# Minibinder mutations against a flavin reductase like domain-containing protein

The target is a flavin reductase like domain-containing protein from Gammaproteobacteria.

Target sequence: MNNELFCQTMRQLASGVAVITAESDGQLHAMTATSFTSVSAEPPLALVCVKRGSNTDQLVAKAGRIGISLLCESQRKISNRYAWKNPDRDRFDDLDTRRCPGGALVFNNCAAVMEAVVTESYEAGDHTLYIVQIDYASVDEEIRPLLYWKGNYAGLEMPEASPRMAAGGAS

Starting binder sequence: SFEEDAREMAKLFVEEMKDDEAVKKLAKEMFESQSLAFILTKRDFEIILRVLREVRKEWLKENN

Computed backbone of the complex, before any changes:
Amino acid sequence: MNNELFCQTMRQLASGVAVITAESDGQLHAMTATSFTSVSAEPPLALVCVKRGSNTDQLVAKAGRIGISLLCESQRKISNRYAWKNPDRDRFDDLDTRRCPGGALVFNNCAAVMEAVVTESYEAGDHTLYIVQIDYASVDEEIRPLLYWKGNYAGLEMPEASPRMAAGGAS
Amino acid sequence: SFEEDAREMAKLFVEEMKDDEAVKKLAKEMFESQSLAFILTKRDFEIILRVLREVRKEWLKENN
């Protein structure tokens, strides 16, 4: 299996888009990620996979507590800020954010947000697997998620429901 | 699109693109940053590199 075919294959798996936030030594950082998934309901665990040796790997290990924002359809620009190299990557003051009860920064108007504590980590190939326990979550059931598939952002499209016929229309 | 986003980002770095060697370095850095968040292919790197070269050419034309 070559690396190119592996990447082509894996990008067929549609995903949500998360932004992982962490704070250490007074420094606040964020990273866009698609390698986020649930692990367990009891206890409530999730998995975040991070490139081993990256700045994000070091930050998550050091901070031990993270915010997780599952972006909505209209937050493509937030995703880009924390995925691309750019001069505004360390800026949060121009974005709509809030603090979770444990202090983690998350973005407002997301499909969901979470705060979590790193409980375990493992090395697997070129990534570190962080198991995090969710200790705060908030969901907005009216908000549609930002998706990513085959190198492009996408949104959910639901077929229009057929209207129910009005029973009073004895025509 | 990925290409439209790459072009938007490229415009933030025009003054750093002093020669083609700087362009190649920036393309690698952009590709590596994106690779932390998303799964990328060689085609994506080629798009970034082409876009950087186009943006630099346009900038040089406007500033000559």

Every structure and every verdict below is a prediction model's computed view of the interface, not something measured in a lab.

## L to F at position 12, F to H at position 38

In the starting design, binder L12 on helix 1 packs against the target's P87. Binder F38, in the loop after helix 2, lies against target T32, T34, A83, Y148 and Y153. What happens when L becomes F at position 12 and F becomes H at position 38?

Prediction: the variant is level with the starting design by the score, which stays the current lead. F12 touches target N86 as well as P87, while H38 leaves its old neighbors for target S35 and H127. The contacts don't settle why such a shift comes out even.

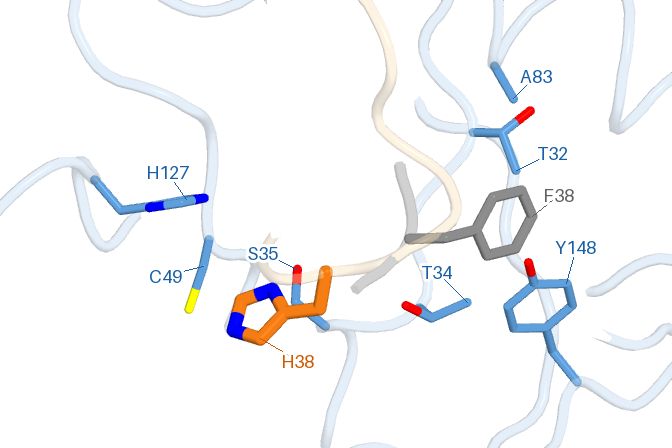
F to H at position 38, with the old side chain in gray, the new one in orange and target residues including T34, S35, H127 and Y148 in blue. Dashes in these pictures mark polar contacts in a single prediction; the description keeps to bonds found in a majority of the models.

## L to Q at position 36, I to H at position 39

Binder L36, on helix 2, packs on target K51. Binder I39, in the following loop, packs on target C7 and M10. How does the interface respond to L to Q at position 36 together with I to H at position 39?

Prediction: superior by the score, so both mutations are carried forward. Q36 still packs on K51, and H39 still packs on C7 and M10 while its backbone hydrogen-bonds to target R11. Polar side chains may suit this edge, with its charged K51 and R11, better than greasy ones, though the pair can't say which mutation matters.

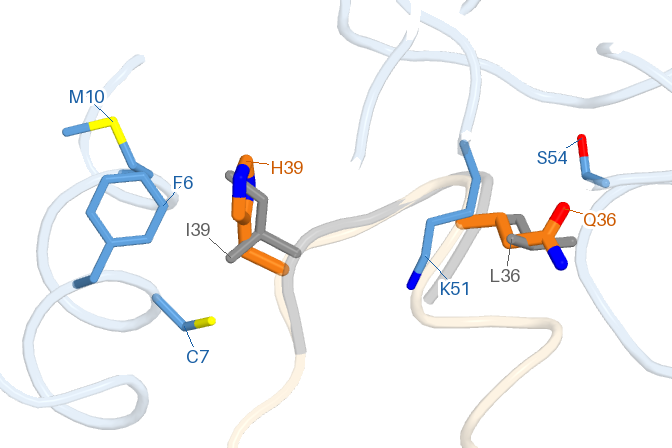
L to Q at position 36 and I to H at position 39, near target C7, M10 and K51.

## Q to W at position 34

Binder Q34, on helix 2, pairs backbone to backbone with target A83, and its side chain packs on target W84. Would a large aromatic do more here, with Q to W at position 34?

Prediction: this variant is inferior by the score, and the current lead stays. W34 keeps the backbone pairing and touches more of the target, reaching N80, A83, W84 and Y153, but binder F38 loses its contact with A83. The added contacts don't explain the drop; the sheer size of W may be the cost.

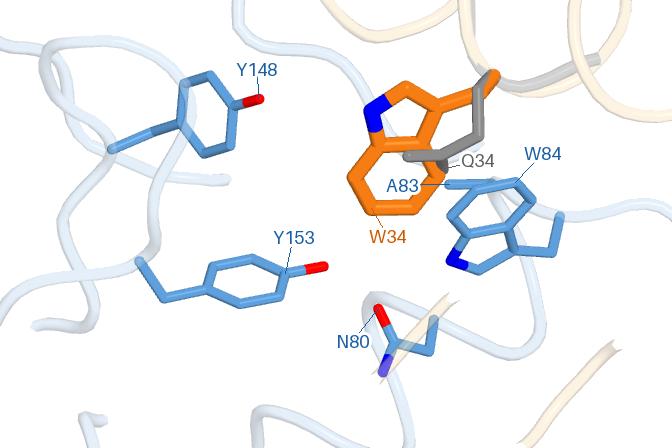
Q to W at position 34, near target N80, A83, W84 and Y153.

## F to N at position 13, L to V at position 40

Binder F13, on helix 1, packs on target K85, N86 and P87. Binder L40, in the loop before helix 3, only grazes target C7 and R11. What do F to N at position 13 and L to V at position 40 do together?

Prediction: by the score the pair is superior, and both mutations join the current lead. The N13 side chain swaps packing for a hydrogen bond to the backbone of K85, and V40 touches the target as lightly as L40 did. A polar side chain may suit the exposed backbone at K85, but the two mutations aren't separated here.

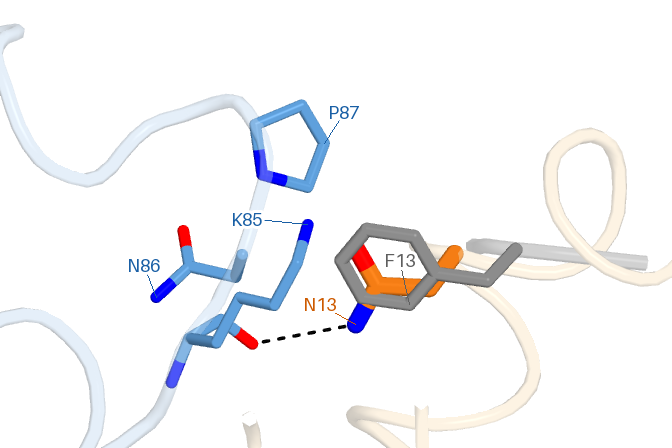
F to N at position 13, near target K85, N86 and P87.

## D to S at position 5, N to Y at position 13

Binder D5, on helix 1, forms a salt bridge with target R76, hydrogen-bonds to N80 and packs on N80 and W84. Binder N13 holds the backbone of target K85. Can the design absorb D to S at position 5 and N to Y at position 13?

Prediction: inferior by the score; neither mutation is kept. S5 keeps the hydrogen bond to N80 but not the salt bridge. Y13 packs on K85, N86 and P87 and bonds to the backbone of N86, while binder E16 loses its salt bridge with K85. Lost charge pairing is a likely contributor, though the mutations came together.

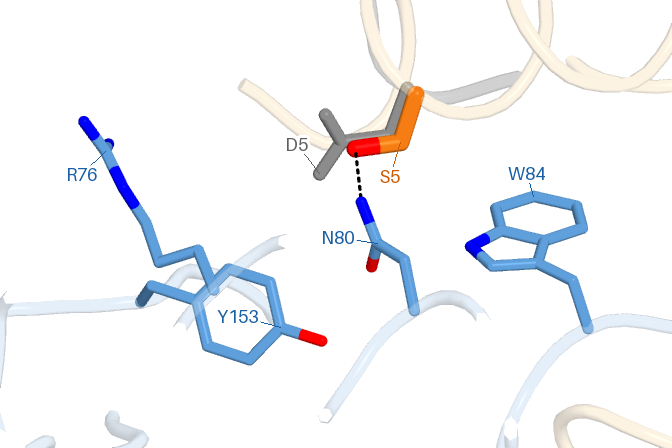
D to S at position 5, near target R76, N80, W84 and Y153.

## F to L at position 38, D to T at position 44

Binder F38 still rests on target T32, T34, A83, Y148 and Y153. Binder D44, on helix 3, forms a salt bridge with target R11. What follows from F to L at position 38 and D to T at position 44?

Prediction: the variant is far inferior by the score, and the current lead is unchanged. L38 keeps only T34 and Y148, and T44 hardly meets R11. The likely reason is a double loss, of aromatic surface at 38 and of negative charge at 44, in shares that can't be divided.

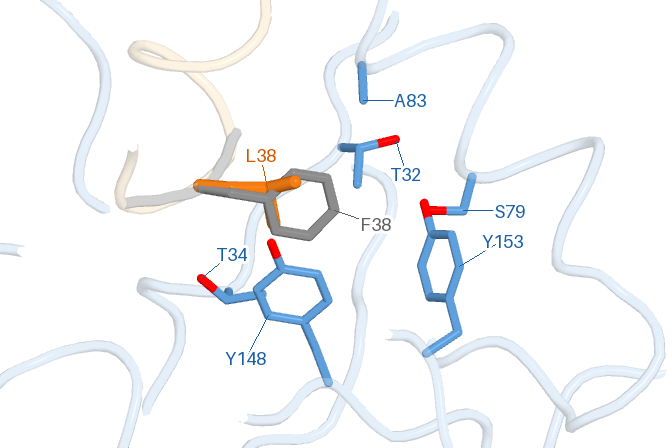
F to L at position 38, near target T32, T34, A83, Y148 and Y153.

## N to F at position 13, Q to I at position 34

Binder N13 hydrogen-bonds through its side chain to the backbone of target K85. Binder Q34 pairs with A83 through its backbone, bonds to A83's backbone through its side chain, and packs on W84. How do N to F at position 13 and Q to I at position 34 fare?

Prediction: no real difference by the score, so the lead stands. F13 packs on K85, N86 and P87. I34 keeps the backbone pairing and packs on A83 and W84, but binder E16 drops its salt bridge with K85. Gains and losses may offset each other; the contacts can't show it.

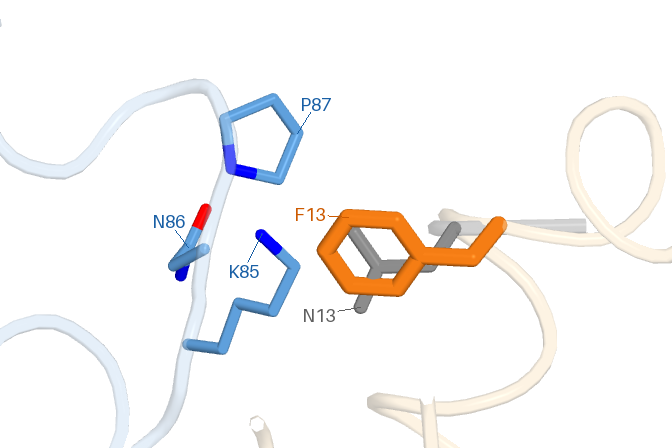
N to F at position 13, near target K85, N86 and P87.

## M to L at position 9

Binder M9, on helix 1, packs on target N80, W84 and N86. Is another greasy side chain just as good, with M to L at position 9?

Prediction: not by the score, where this variant is inferior, and M9 stays. L9 holds W84 and N86 but loses N80, and the backbone of binder S1 lets go of target R76. The shorter side chain may simply reach less of the target.

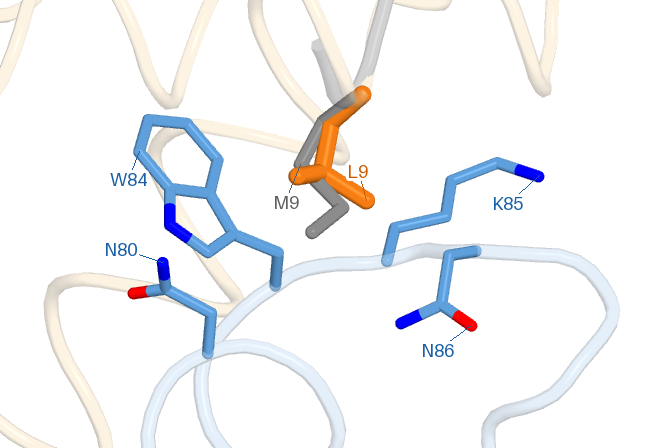
M to L at position 9, near target N80, W84 and N86.

## N to P at position 13, A to M at position 37

Binder N13 bonds to the backbone of target K85. Binder A37, near the end of helix 2, packs on target T32 and A83 and makes backbone hydrogen bonds with T34. What do N to P at position 13 and A to M at position 37 change?

Prediction: far inferior by the score; the current lead stays. P13 has no steady contact with the target. M37 keeps a backbone bond to T34 and packs on M31 and T32, but leaves A83. P has no polar side chain to replace N's bond, and M may be too large for A's place; the pair doesn't apportion the blame.

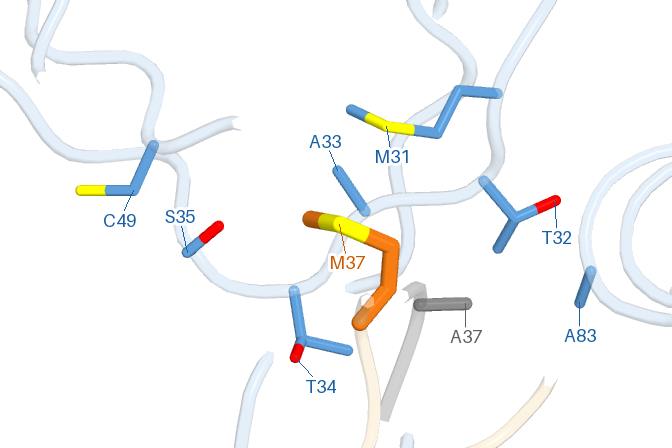
A to M at position 37, near target M31, T32, T34 and A83.

## A to K at position 6, L to R at position 12

Binder A6, on helix 1, packs on target W84, and binder L12 packs on target P87. Does positive charge help, with A to K at position 6 and L to R at position 12?

Prediction: the variant is far inferior by the score, and neither mutation is kept. K6 still packs on W84, and R12 gains a salt bridge with target D88. Meanwhile binder N13 and Q34 lose their side-chain bonds to the backbones of K85 and A83. A long, charged side chain at 6 may disturb a tight spot, but that remains a guess.

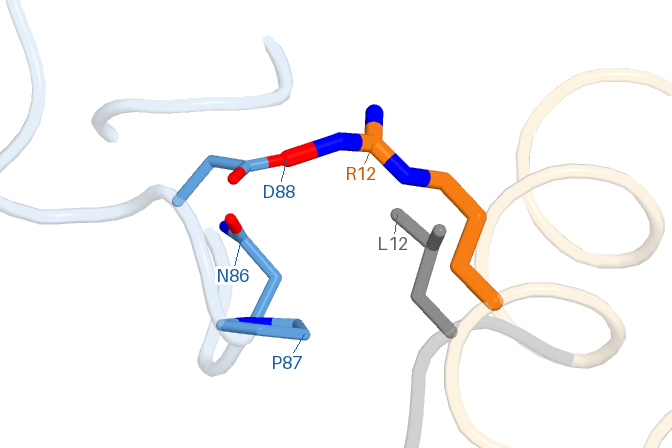
L to R at position 12, near target N86, P87 and D88.

## A to V at position 6, N to F at position 13

Binder A6 packs on target W84, and N13 bonds to the backbone of K85. What if both turn greasier, with A to V at position 6 and N to F at position 13?

Prediction: by the score this is far inferior, and the lead holds. V6 still packs on W84, and F13 packs on K85, N86 and P87. Binder M9 loses N80, and E16 loses its salt bridge with K85. These changes look small beside the size of the drop; the extra bulk of V at 6 is one possible cause.

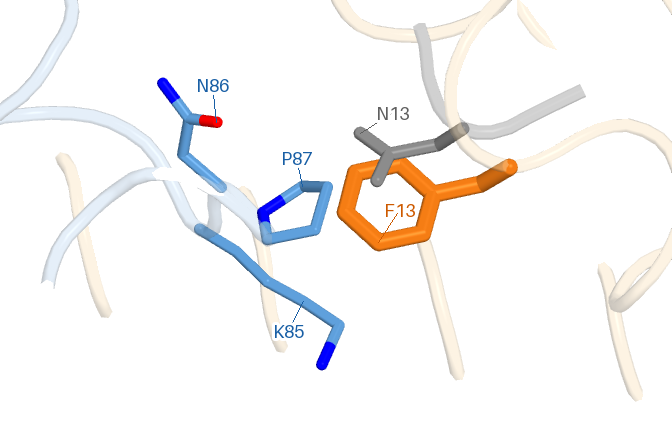
N to F at position 13, near target K85, N86 and P87.

## D to P at position 5, A to V at position 37

Binder D5 has its salt bridge with target R76 and its hydrogen bond to N80. Binder A37 packs on T32 and A83 and bonds with T34 through its backbone. How costly or useful are D to P at position 5 and A to V at position 37?

Prediction: far inferior by the score, with nothing carried forward. P5 keeps only packing on W84. V37 still packs on T32 and A83 but loses part of its backbone bonding with T34, and binder Q34 loses its backbone pairing with A83. The missing charge at 5 probably contributes; the share due to V37 is unknown.

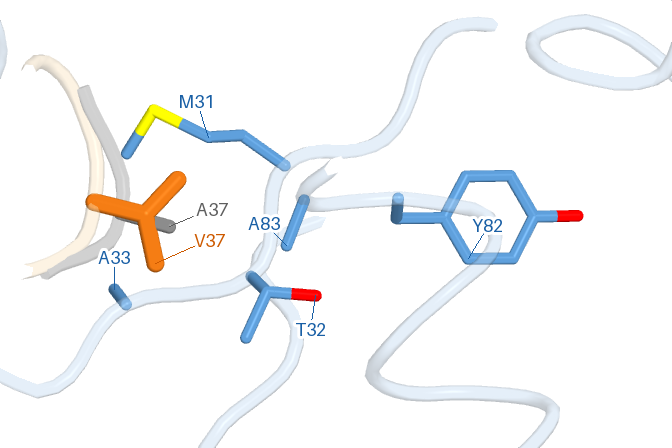
A to V at position 37, near target M31, T32 and A83.

## Q to V at position 34

Binder Q34 pairs with target A83 through its backbone, adds a side-chain bond to the A83 backbone, and packs on W84. What does a small greasy side chain do in its place, with Q to V at position 34?

Prediction: the variant is superior by the score, and V34 enters the current lead. It keeps the backbone pairing and the packing on W84, giving up only the side-chain bond. Elsewhere, binder E4 forms a salt bridge with target R76, and the backbone of F2 bonds to N152. A compact, nonpolar side chain probably suits the aromatic W84.

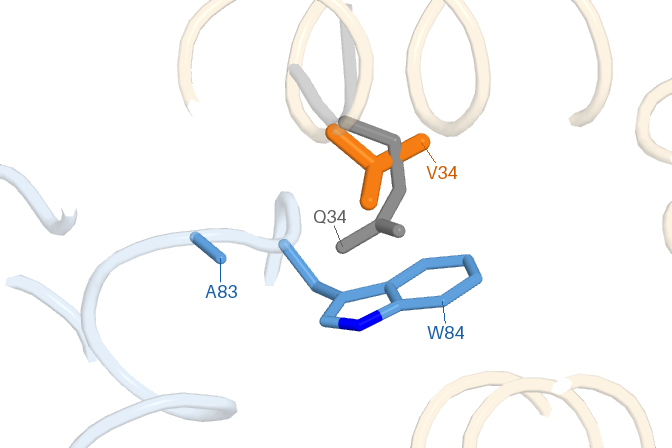
Q to V at position 34, near target A83 and W84.

## L to K at position 12, K to R at position 42

Binder L12 now only brushes target N86 and P87. Binder K42, at the start of helix 3, bonds to target E4 through its backbone and packs on it. Do L to K at position 12 and K to R at position 42 matter?

Prediction: hardly, as the variant ranks about level by the score and the lead is kept. K12 packs on P87 and forms a salt bridge with target D88. R42 keeps the backbone bond but not the packing, and binder E4 loses its salt bridge with R76. One charge pair gained and another lost may roughly cancel.

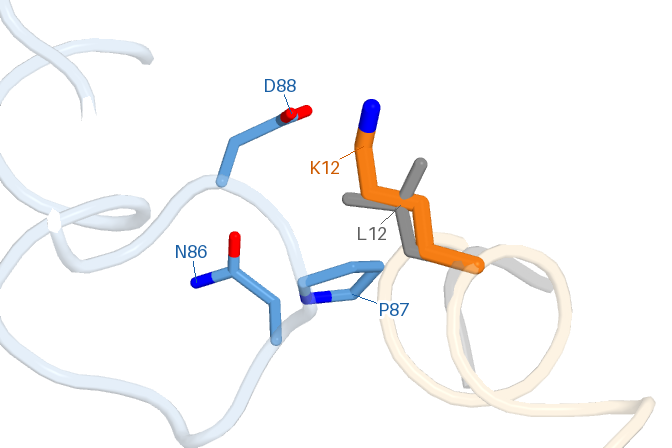
L to K at position 12, near target N86, P87 and D88.

## K to R at position 42

Binder K42 bonds to target E4 through its backbone and packs on it. What does K to R at position 42 do by itself?

Prediction: neither superior nor inferior by the score, so K42 remains. R42 repeats the same contacts with E4. Both side chains are long and positively charged, which probably explains the tie.

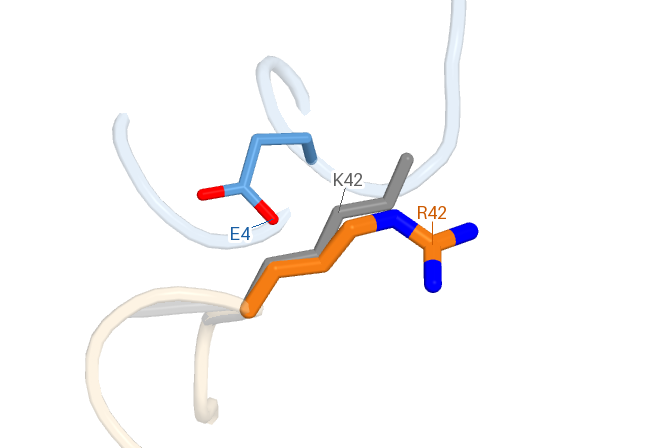
K to R at position 42, near target E4.

## E to S at position 16, F to V at position 38

Binder E16, on helix 1, forms a salt bridge with target K85. Binder F38 spans T32, T34, A83, Y148 and Y153. What becomes of the interface after E to S at position 16 and F to V at position 38?

Prediction: it is inferior by the score, and the current lead stays. S16 has no steady contact with the target, and V38 keeps only Y148. Lost charge at 16 and lost aromatic surface at 38 both fit the result, without showing which weighs more.

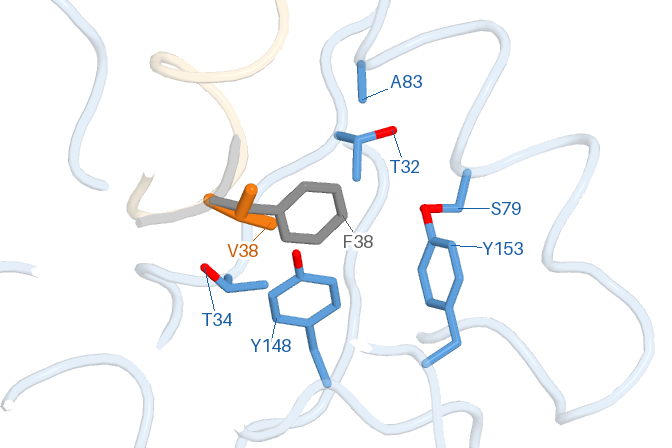
F to V at position 38, near target T32, T34, A83, Y148 and Y153.

## L to K at position 12, K to A at position 57

Binder L12 brushes target N86 and P87, while binder K57, on helix 3, has no steady contact with the target. Is there anything to gain from L to K at position 12 and K to A at position 57?

Prediction: the score shows no clear change, and neither mutation is adopted. K12 packs on P87, this time without a salt bridge to D88, and A57 stays clear of the target. Both positions seem to lie where the side chain matters little.

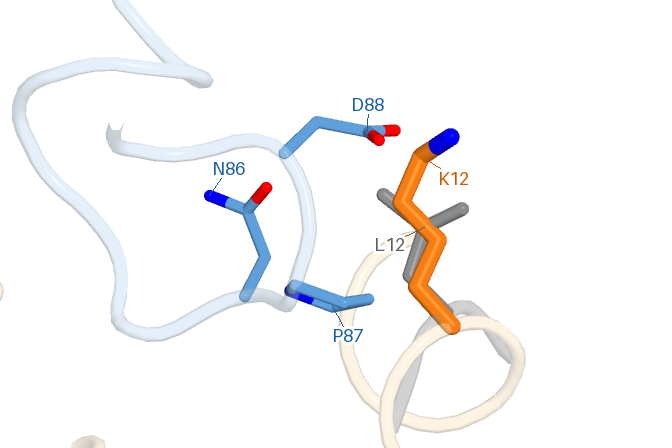
L to K at position 12, near target N86, P87 and D88.

## L to M at position 26

Binder L26, on helix 2, packs on target K85. Does L to M at position 26 alter that?

Prediction: the two are about equal by the score, and L26 stays. M26 packs on K85 just as L26 does. The side chains are similar in size and both nonpolar, so a tie is unsurprising.

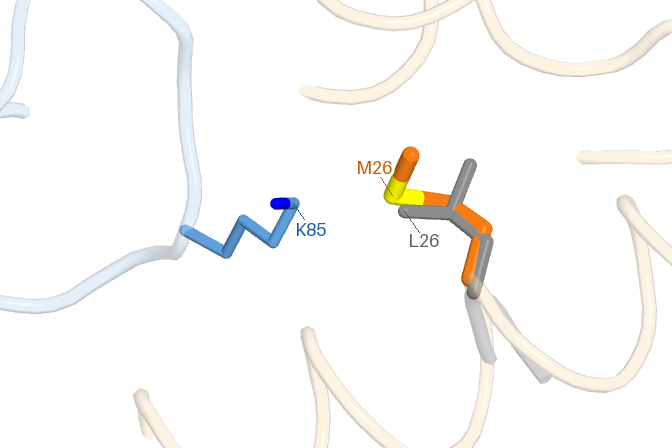
L to M at position 26, near target K85.

## D to W at position 5, I to W at position 48

Binder D5 forms its salt bridge with target R76, hydrogen-bonds to N80, and packs on N80 and Y153. Binder I48, on helix 3, packs on W84. What do D to W at position 5 and I to W at position 48 bring?

Prediction: far inferior by the score, and the lead is unchanged. W5 packs on K77, N80, W84 and Y153, and W48 still packs on W84. But the salt bridges from binder D5 and E4 to R76 both vanish. Aromatic surface apparently doesn't make up for the lost charge, though W48 may share the blame.

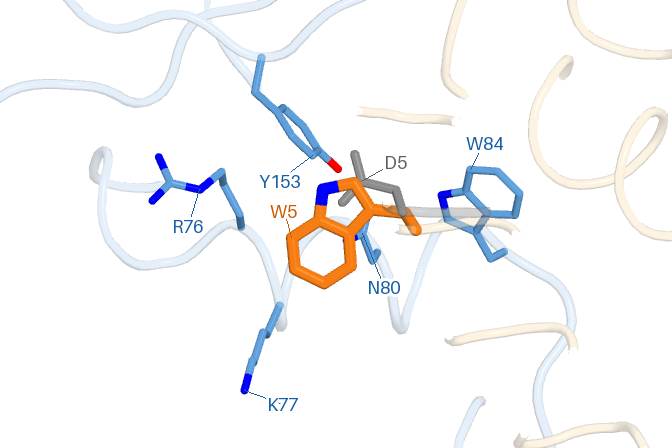
D to W at position 5, near target R76, K77, N80, W84 and Y153.

## The overall best design

The best design is the lead that took in V34. It differs from the start by F to N at 13, Q to V at 34, L to Q at 36, I to H at 39 and L to V at 40, and is far superior to it by the score.

Final binder sequence: SFEEDAREMAKLNVEEMKDDEAVKKLAKEMFESVSQAFHVTKRDFEIILRVLREVRKEWLKENN

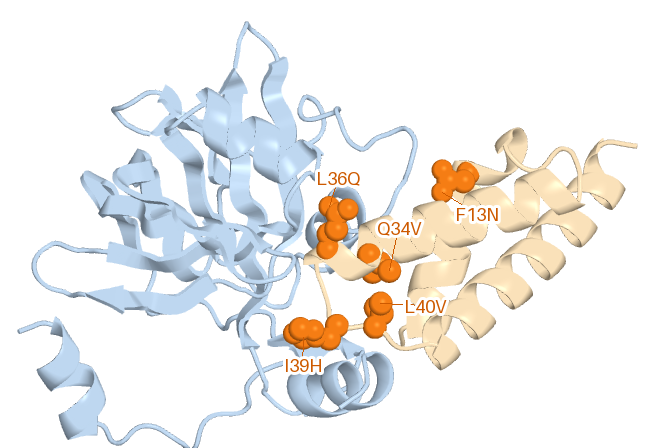
The whole final complex, with the target in pale blue, the binder in pale orange and the side chains that differ from the start as orange spheres.

## What this target wants from a binder

The predictions favor a negative charge at binder position 5, facing target R76 and N80. S, P and W there all rank inferior, though each came with a second mutation. Binder D44 and E16, opposite target R11 and K85, look useful for the same reason, on thinner evidence.

Position 38 seems to want an aromatic side chain for the patch around target T34, A83 and Y148. L and V appear in inferior pairs, while H appears in a tied one.

Position 34 wants something compact and nonpolar beside W84. Tested alone, V is superior to Q and W is inferior; I, tested only with F13, ties.

Positions 6 and 37 appear to want a small A. Every larger replacement falls in a far inferior pair, so the warning is strong but shared. M at position 9 is preferred to L, a result that stands alone.

At position 13, N offers a bond to the backbone of K85. It arrived in a superior pair, yet F in its place once tied, so the preference is tentative. Q36 and H39 together suit the edge near K51, C7 and M10.

Position 42 accepts K or R, and position 26 accepts L or M. Position 12 tolerates K, and position 57 seems free to vary.

What the predictions advise against is giving up charge opposite R76, or adding bulk at 6, 34 or 37 just to touch more of the target. More contact is not reliably a better design.